The target is a GrpB family protein from the Terrabacteria group.

Target sequence: MPTDFFVRINHIGSTSVPNIWAKNIVDILLEVKDYCAMERVKGLLLDHGWRCMNETKKRASFNKGYTDAGFADRVFHLHLRLYGDCDELYFCDYLRRHPEIARDYERLKLSLWKKFEHNRDGYTEAKTDFIKKYTKLGKSEFTGTDRYPKS

Starting binder sequence: MSEEKKKDKIEILKSFLKLLRKEVSKMGPDEIAPGYYSPAYATALMLYGIFMPPPKNKGKLIEIISKNNMSKKELEEIIKIFEDRLKEME

All structures and outcomes here are computed rather than measured, with each design judged at its predicted interface.

## Design 1: position 15

The substitution p.Ser15His sits in the binder's first helix, where serine rests against the target's Asp4 and Phe6. The design ranks worse, so the starting sequence remains the working design. Histidine keeps both contacts, adds target Phe5, and hydrogen-bonds to the backbone of Thr3, Phe5 and Phe6. These extra contacts do not explain the result, though accommodating the ring may carry a cost.

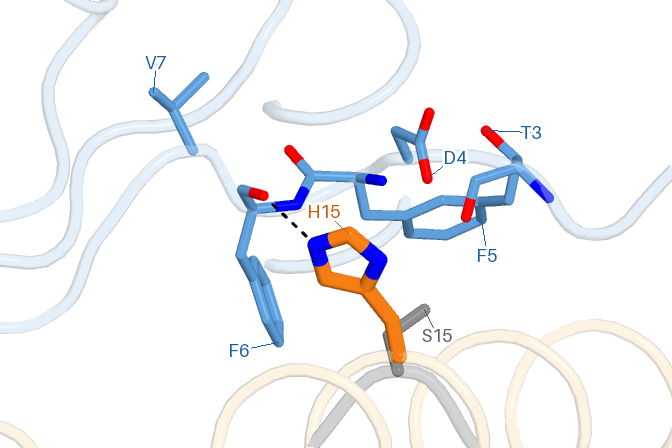
The p.Ser15His site, with the old side chain gray, the new one orange, and target residues Thr3 to Val7 blue. In every panel, a dashed line is a polar contact in that particular model; the discussion ignores those that don't recur across predictions.

## Design 2: position 9

In the same helix, p.Lys9Ile replaces a lysine that lies against target Leu44 and His48 and hydrogen-bonds to the latter. The substitution is predicted to be tolerated, ranking about the same, and is not kept. Isoleucine retains only Leu44, while binder Lys18 gains contact with target Asp4. The His48 bond therefore seems dispensable.

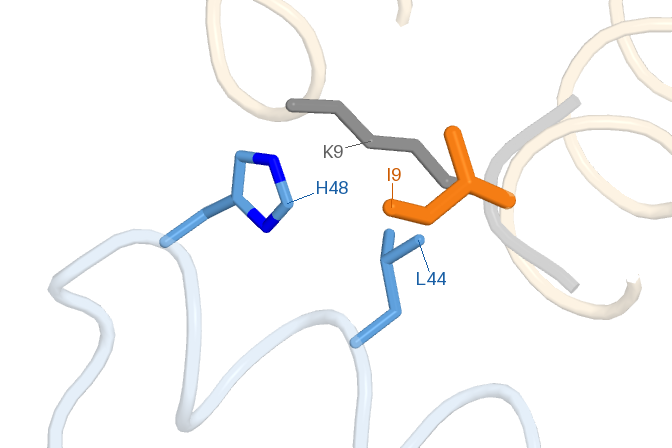
The p.Lys9Ile site beside target Leu44 and His48.

## Design 3: position 11

Binder Glu11, also in helix 1, touches target Phe5 and forms a salt bridge with Arg40. Shortening it with p.Glu11Asp leaves predicted binding essentially unchanged, and the working design keeps glutamate. Aspartate makes both interactions too, which suggests that either acidic side chain has enough reach.

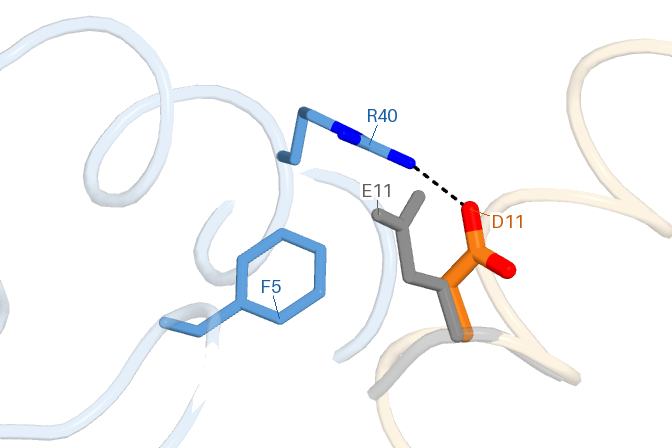
The p.Glu11Asp site with target Phe5 and Arg40.

## Design 4: position 65

In helix 3, p.Ile65Gln changes a residue joined to target Arg74 by a backbone hydrogen bond. The predicted effect is negative, and isoleucine stays. Glutamine loses the bond and only grazes target Arg74 and Phe76. A backbone bond needs no particular side chain, so isoleucine may help by holding the end of the helix in position.

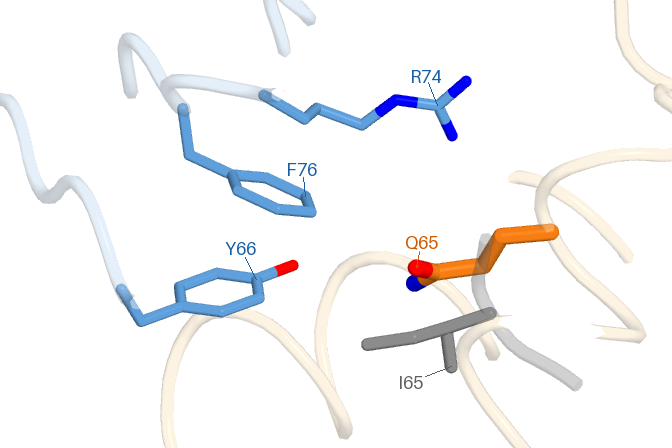
The p.Ile65Gln site near target Tyr66, Arg74 and Phe76.

## Design 5: positions 8, 39, 48 and 62

This design combines p.Asp8Gly, p.Pro39Leu, p.Tyr48Asn and p.Ile62Tyr. Binder Asp8 in helix 1 forms a salt bridge with target Arg40. In helix 2, Pro39 brushes target Ile9 and Asn10, and Tyr48 leans on target Tyr66. Ile62 in helix 3 has no consistent partner.

The design ranks far worse and is dropped. It cannot be placed reliably on the target, so its contacts are unknown. Trading a salt bridge for a helix-destabilizing glycine is one plausible cause among several.

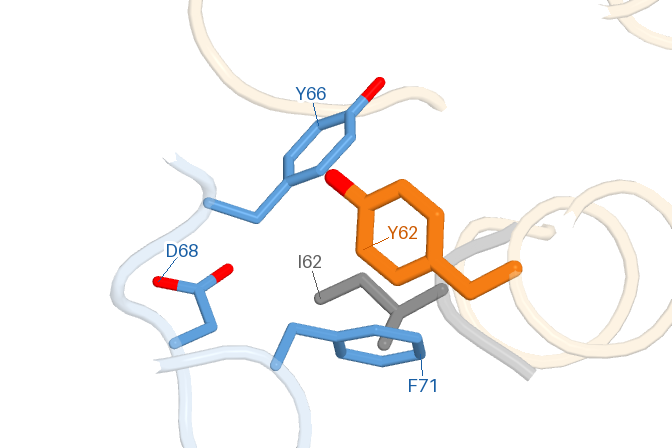
The p.Ile62Tyr site with target Tyr66, Asp68 and Phe71.

## Design 6: positions 15, 19, 48 and 51

Here p.Ser15Leu and p.Leu19Met in helix 1 accompany p.Tyr48Phe and p.Phe51Leu in helix 2. The serine contacts target Asp4 and Phe6, the leucine target Ile9, the tyrosine target Tyr66, and the phenylalanine target Leu44.

The combination is predicted to bind much more weakly and is not kept. No dependable binding mode emerges. Three of the substitutions look conservative, but several simultaneous changes of shape may spoil a close fit.

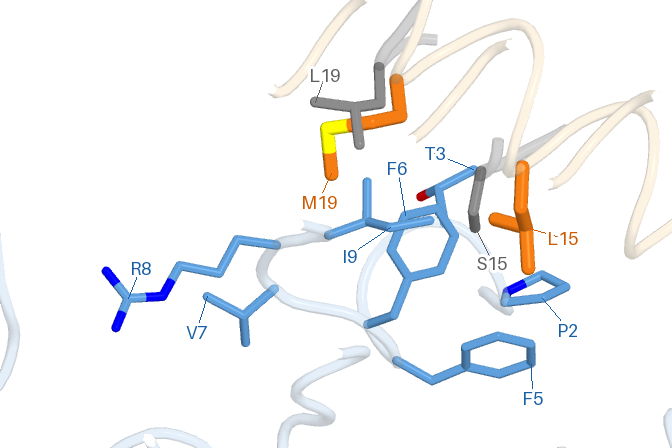
The p.Ser15Leu and p.Leu19Met sites with target residues including Phe5, Phe6 and Ile9.

## Design 7: position 36

In the loop before the binder's second helix, p.Tyr36Gly removes a tyrosine that only skims target His11 and Arg96. This is predicted to strengthen binding, and the variant becomes the working design.

Gly36 makes backbone hydrogen bonds to both residues, and binder Ala42 gains contact with target Asn10. Meanwhile, binder Gly35 loses its bond to target His11, and binder Tyr41 its bond to target Arg74. Glycine's small size and conformational freedom probably let the main chain settle closer to the target.

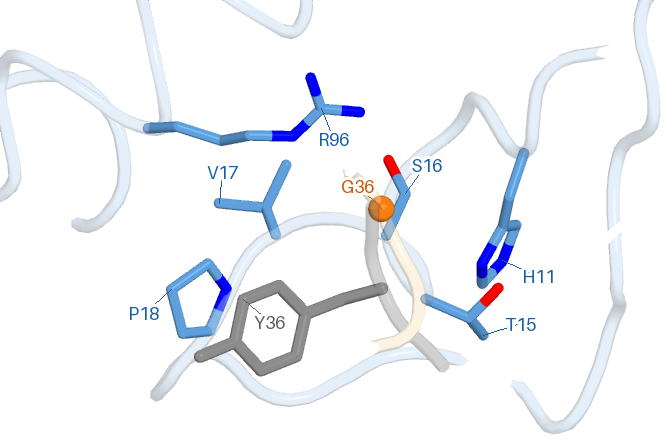
The p.Tyr36Gly site with target His11, Thr15 to Pro18, and Arg96.

## Design 8: positions 8, 41, 42 and 48

The substitutions are p.Asp8Arg, p.Tyr41Leu, p.Ala42Leu and p.Tyr48Ser. Binder Asp8 pairs with target Arg40. Along helix 2, Tyr41 meets target His11, Ala42 nestles against target Ile9, Asn10 and His11, and Tyr48 now touches target Phe71.

The set is predicted to be severely damaging and is discarded. Its position on the target is uncertain. Arginine could repel target Arg40, and leucine could overfill the alanine's space, but neither change is tested alone.

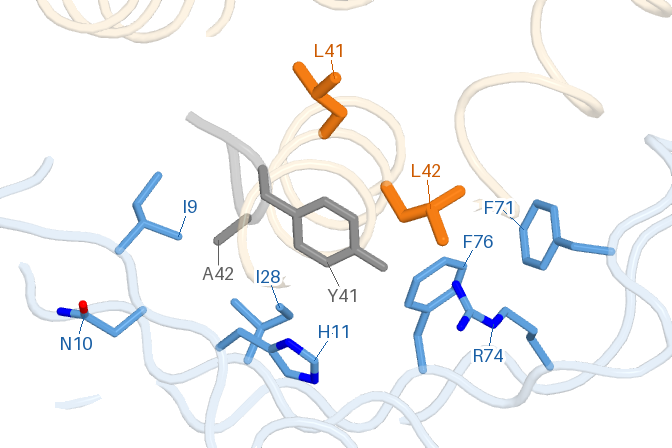
The p.Ala42Leu and p.Tyr41Leu substitutions laid onto the earlier pose, with target residues including Ile9, Asn10 and His11.

## Design 9: position 16

With p.Phe16Tyr, a hydroxyl is added to a helix 1 ring that sits against target Phe6 and Ile9. The design is predicted to bind far more weakly, so phenylalanine stays. The modelled complex is too uncertain to assign contacts. Most likely these nonpolar surroundings offer the hydroxyl neither room nor a hydrogen-bonding partner.

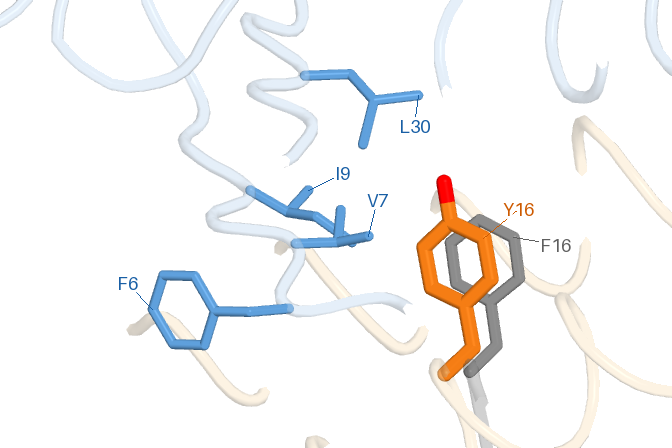
The p.Phe16Tyr site among target Phe6, Val7, Ile9 and Leu30.

## Design 10: position 66

At the end of helix 3, p.Ser66Asn replaces a serine in marginal contact with target Arg74. The substitution is predicted to be advantageous and joins Gly36 in the working design. Asparagine lies more fully against Arg74, presumably because it reaches farther while remaining polar.

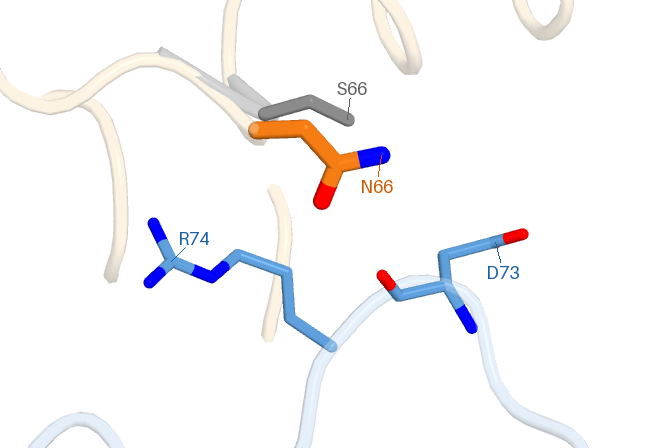
The p.Ser66Asn site beside target Asp73 and Arg74.

## Design 11: positions 5, 37, 46 and 49

This design carries p.Lys5Phe, p.Tyr37Trp, p.Met46Ala and p.Gly49Ala. Binder Lys5 in helix 1 forms a salt bridge with target Asp47, and loop residue Tyr37 rests on target Arg96. In helix 2, Met46 contacts target Ile28, Trp50 and Phe76, while Gly49 makes backbone hydrogen bonds to target Trp50 and Lys64.

The design is predicted to bind more tightly, and all four substitutions are carried forward.

Trp37 spreads across target Asp93, Arg96 and Arg97, and both it and Gly36 gain backbone bonds to target Arg147. Ala46 keeps only Ile28, while Ala49 takes over the contacts with Trp50 and Phe76 in place of glycine's hydrogen bonds. Phe5 scarcely reaches Asp47. Elsewhere, binder Asn68 bonds to target Arg74, binder Ile50 shifts from target Trp50 to Leu78, and binder Ser15 leaves target Phe6. The broader ring and the redistributed bulk in helix 2 may outweigh the lost polar interactions, but no single substitution can be credited.

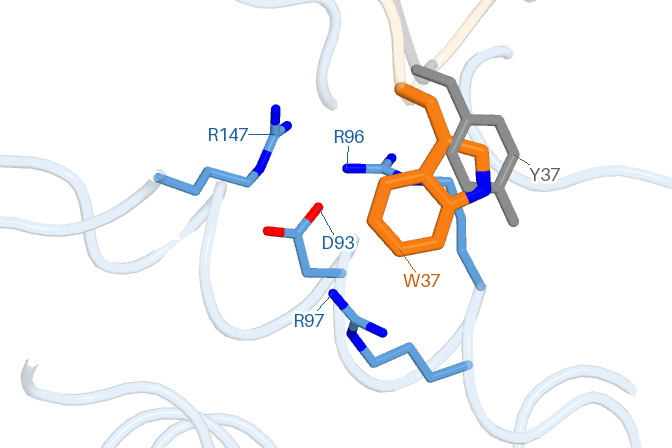
The p.Tyr37Trp site with target Asp93, Arg96, Arg97 and Arg147.

## Design 12: positions 9, 18, 52 and 66

Next come p.Lys9Gln, p.Lys18Asn, p.Met52Tyr and p.Asn66Phe. In helix 1, Lys9 contacts target Leu44 and His48, and Lys18 forms a salt bridge with target Asp4. Loop residue Met52 grazes target Lys64 and Ala69, and Asn66 now only brushes target Ala72, Asp73 and Arg74.

The design ranks worse and is set aside. Gln9 keeps Leu44 and bonds to target Asp47, Asn18 has no stable partner, Tyr52 makes a backbone bond to Lys64, and Phe66 lies on Arg74. Binder Leu45 gains contacts with target His11, Val26 and Ile28, but binder Tyr41, Ile65 and Asn68 all lose their hydrogen bonds to Arg74. The added packing may not repay the loss of those bonds and the salt bridge.

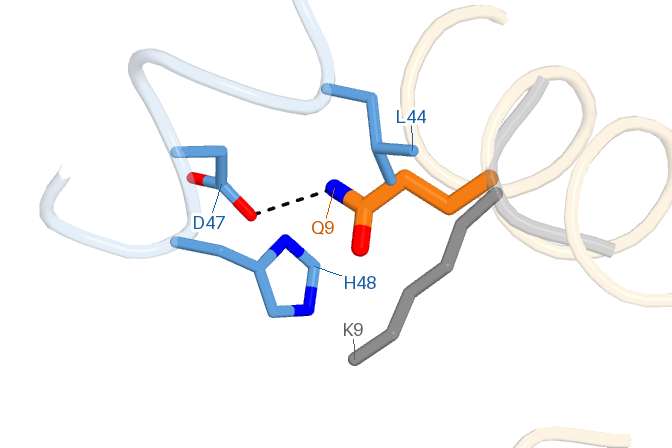
The p.Lys9Gln site with target Leu44, Asp47 and His48.

## Design 13: positions 50, 52, 62 and 66

This set comprises p.Ile50Met, p.Met52Ile, p.Ile62Gly and p.Asn66Asp. Binder Ile50 in helix 2 sits against target Leu45 and Leu78. The others touch lightly: Met52 at target Lys64 and Ala69, Ile62 at target Ala72, and Asn66 at target Ala72 to Arg74.

The predicted effect is negative, and the working design stands. Met50 contacts target Leu44 and Leu45, Ile52 grazes Lys64, Gly62 has no lasting contact, and Asp66 makes a backbone bond to Arg74. Binder Leu45 gains target Val26 and Ile28, but binder Gly36, Trp37 and Tyr41 lose their respective contacts with target Arg147, Arg97 and His11. Such distant losses suggest that the binder shifts on the target.

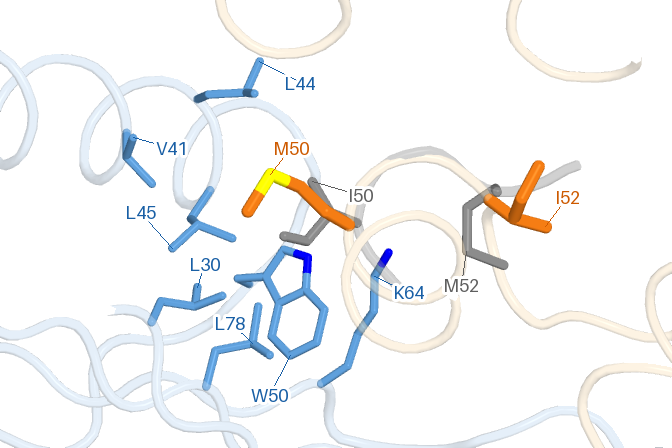
The p.Ile50Met and p.Met52Ile sites with target residues including Leu44, Leu45, Lys64 and Leu78.

## Design 14: position 45

The substitution p.Leu45Phe enlarges a helix 2 residue that rests on target Phe76. It is predicted to weaken binding greatly and is not kept. Phenylalanine retains Phe76 and adds target Val26, yet binder Gly36, Trp37 and Tyr41 lose the same contacts as in design 13. The rigid ring may act as a wedge, lifting the nearby loop off the target.

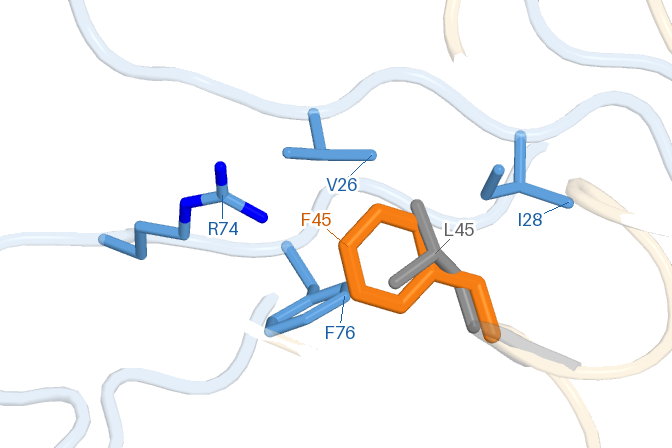
The p.Leu45Phe site among target Val26, Ile28, Arg74 and Phe76.

## Design 15: positions 15, 37, 50 and 67

Here the substitutions are p.Ser15Tyr, p.Trp37Tyr, p.Ile50Gln and p.Lys67Glu. Binder Ser15 now hydrogen-bonds to the backbone of target Thr3 and Phe5, and Trp37 engages target Asp93, Arg96, Arg97 and Arg147. Binder Ile50 contacts target Leu45 and Leu78, while Lys67, just past helix 3, makes a backbone bond to target Arg74.

The design ranks far worse and is dropped. Without a trustworthy bound arrangement, the cause is uncertain. Crowding at position 15, a smaller ring at 37 and a polar amide among leucines could all contribute.

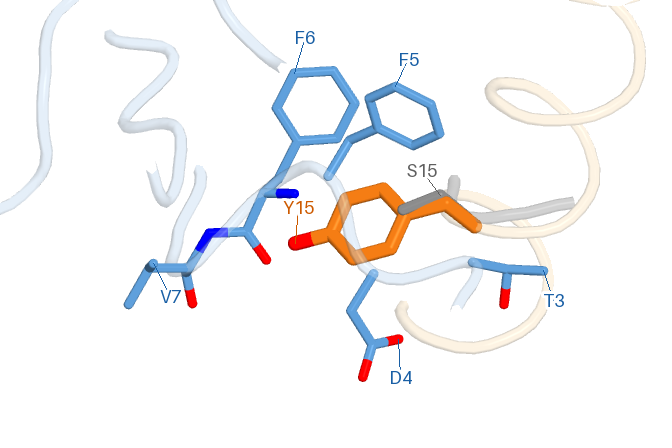
The p.Ser15Tyr substitution laid onto the earlier pose, with target Thr3 to Val7.

## What the target wants

The best is design 11, which ranks far better than the start and has a confidently predicted interface. It carries p.Lys5Phe, p.Tyr36Gly, p.Tyr37Trp, p.Met46Ala, p.Gly49Ala and p.Ser66Asn.

Final binder sequence: MSEEFKKDKIEILKSFLKLLRKEVSKMGPDEIAPGGWSPAYATALALYAIFMPPPKNKGKLIEIINKNNMSKKELEEIIKIFEDRLKEME

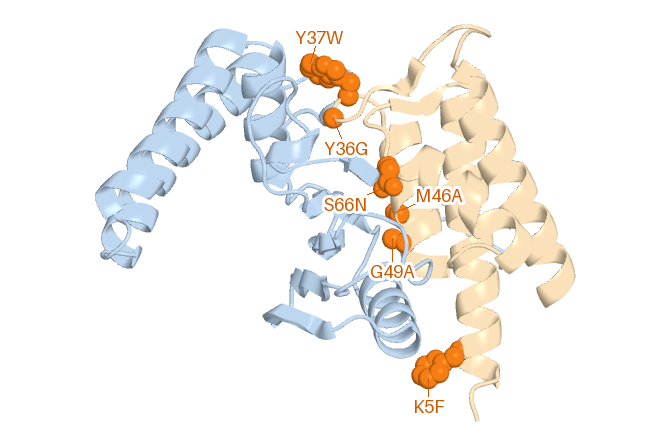
The whole final complex, with the target pale blue, the binder pale orange, and side chains that differ from the start as orange spheres.

In binder helix 1, the predictions favor a nonpolar face of Ile12, Phe16 and Leu19 against target Phe5, Phe6, Ile9, Val41 and Leu44, with a small serine at 15. Complementary charges border it: acids at 8 and 11 for target Arg40, and Lys18 for target Asp4. Position 9 tolerates isoleucine, and position 11 either acid.

In the binder's loop, they favor glycine at 36 for backbone bonding. Tryptophan at 37 covers target Asp93, Arg96 and Arg97, though its benefit appears only alongside other substitutions. The same caution applies to the alanines at 46 and 49. These join Ala42, Leu45, Ile50 and Phe51 in a close-fitting helix 2 face against target Ile9, Ile28, Leu44, Trp50, Phe76 and Leu78. Binder Tyr41, Ile65, Lys67 and Asn68 hold target Arg74 through hydrogen bonds, with asparagine preferred over serine at 66.

Single substitutions argue most strongly against tyrosine at binder position 16 and phenylalanine at 45, and also against histidine at 15 and glutamine at 65. Replacing binder Asp8, Tyr48 or Ile50 looks risky, but that evidence comes only from combinations. Overall, the predictions favor side chains that let the helices and loop sit on the target together, and disfavor bulk that gains a local contact at the expense of others.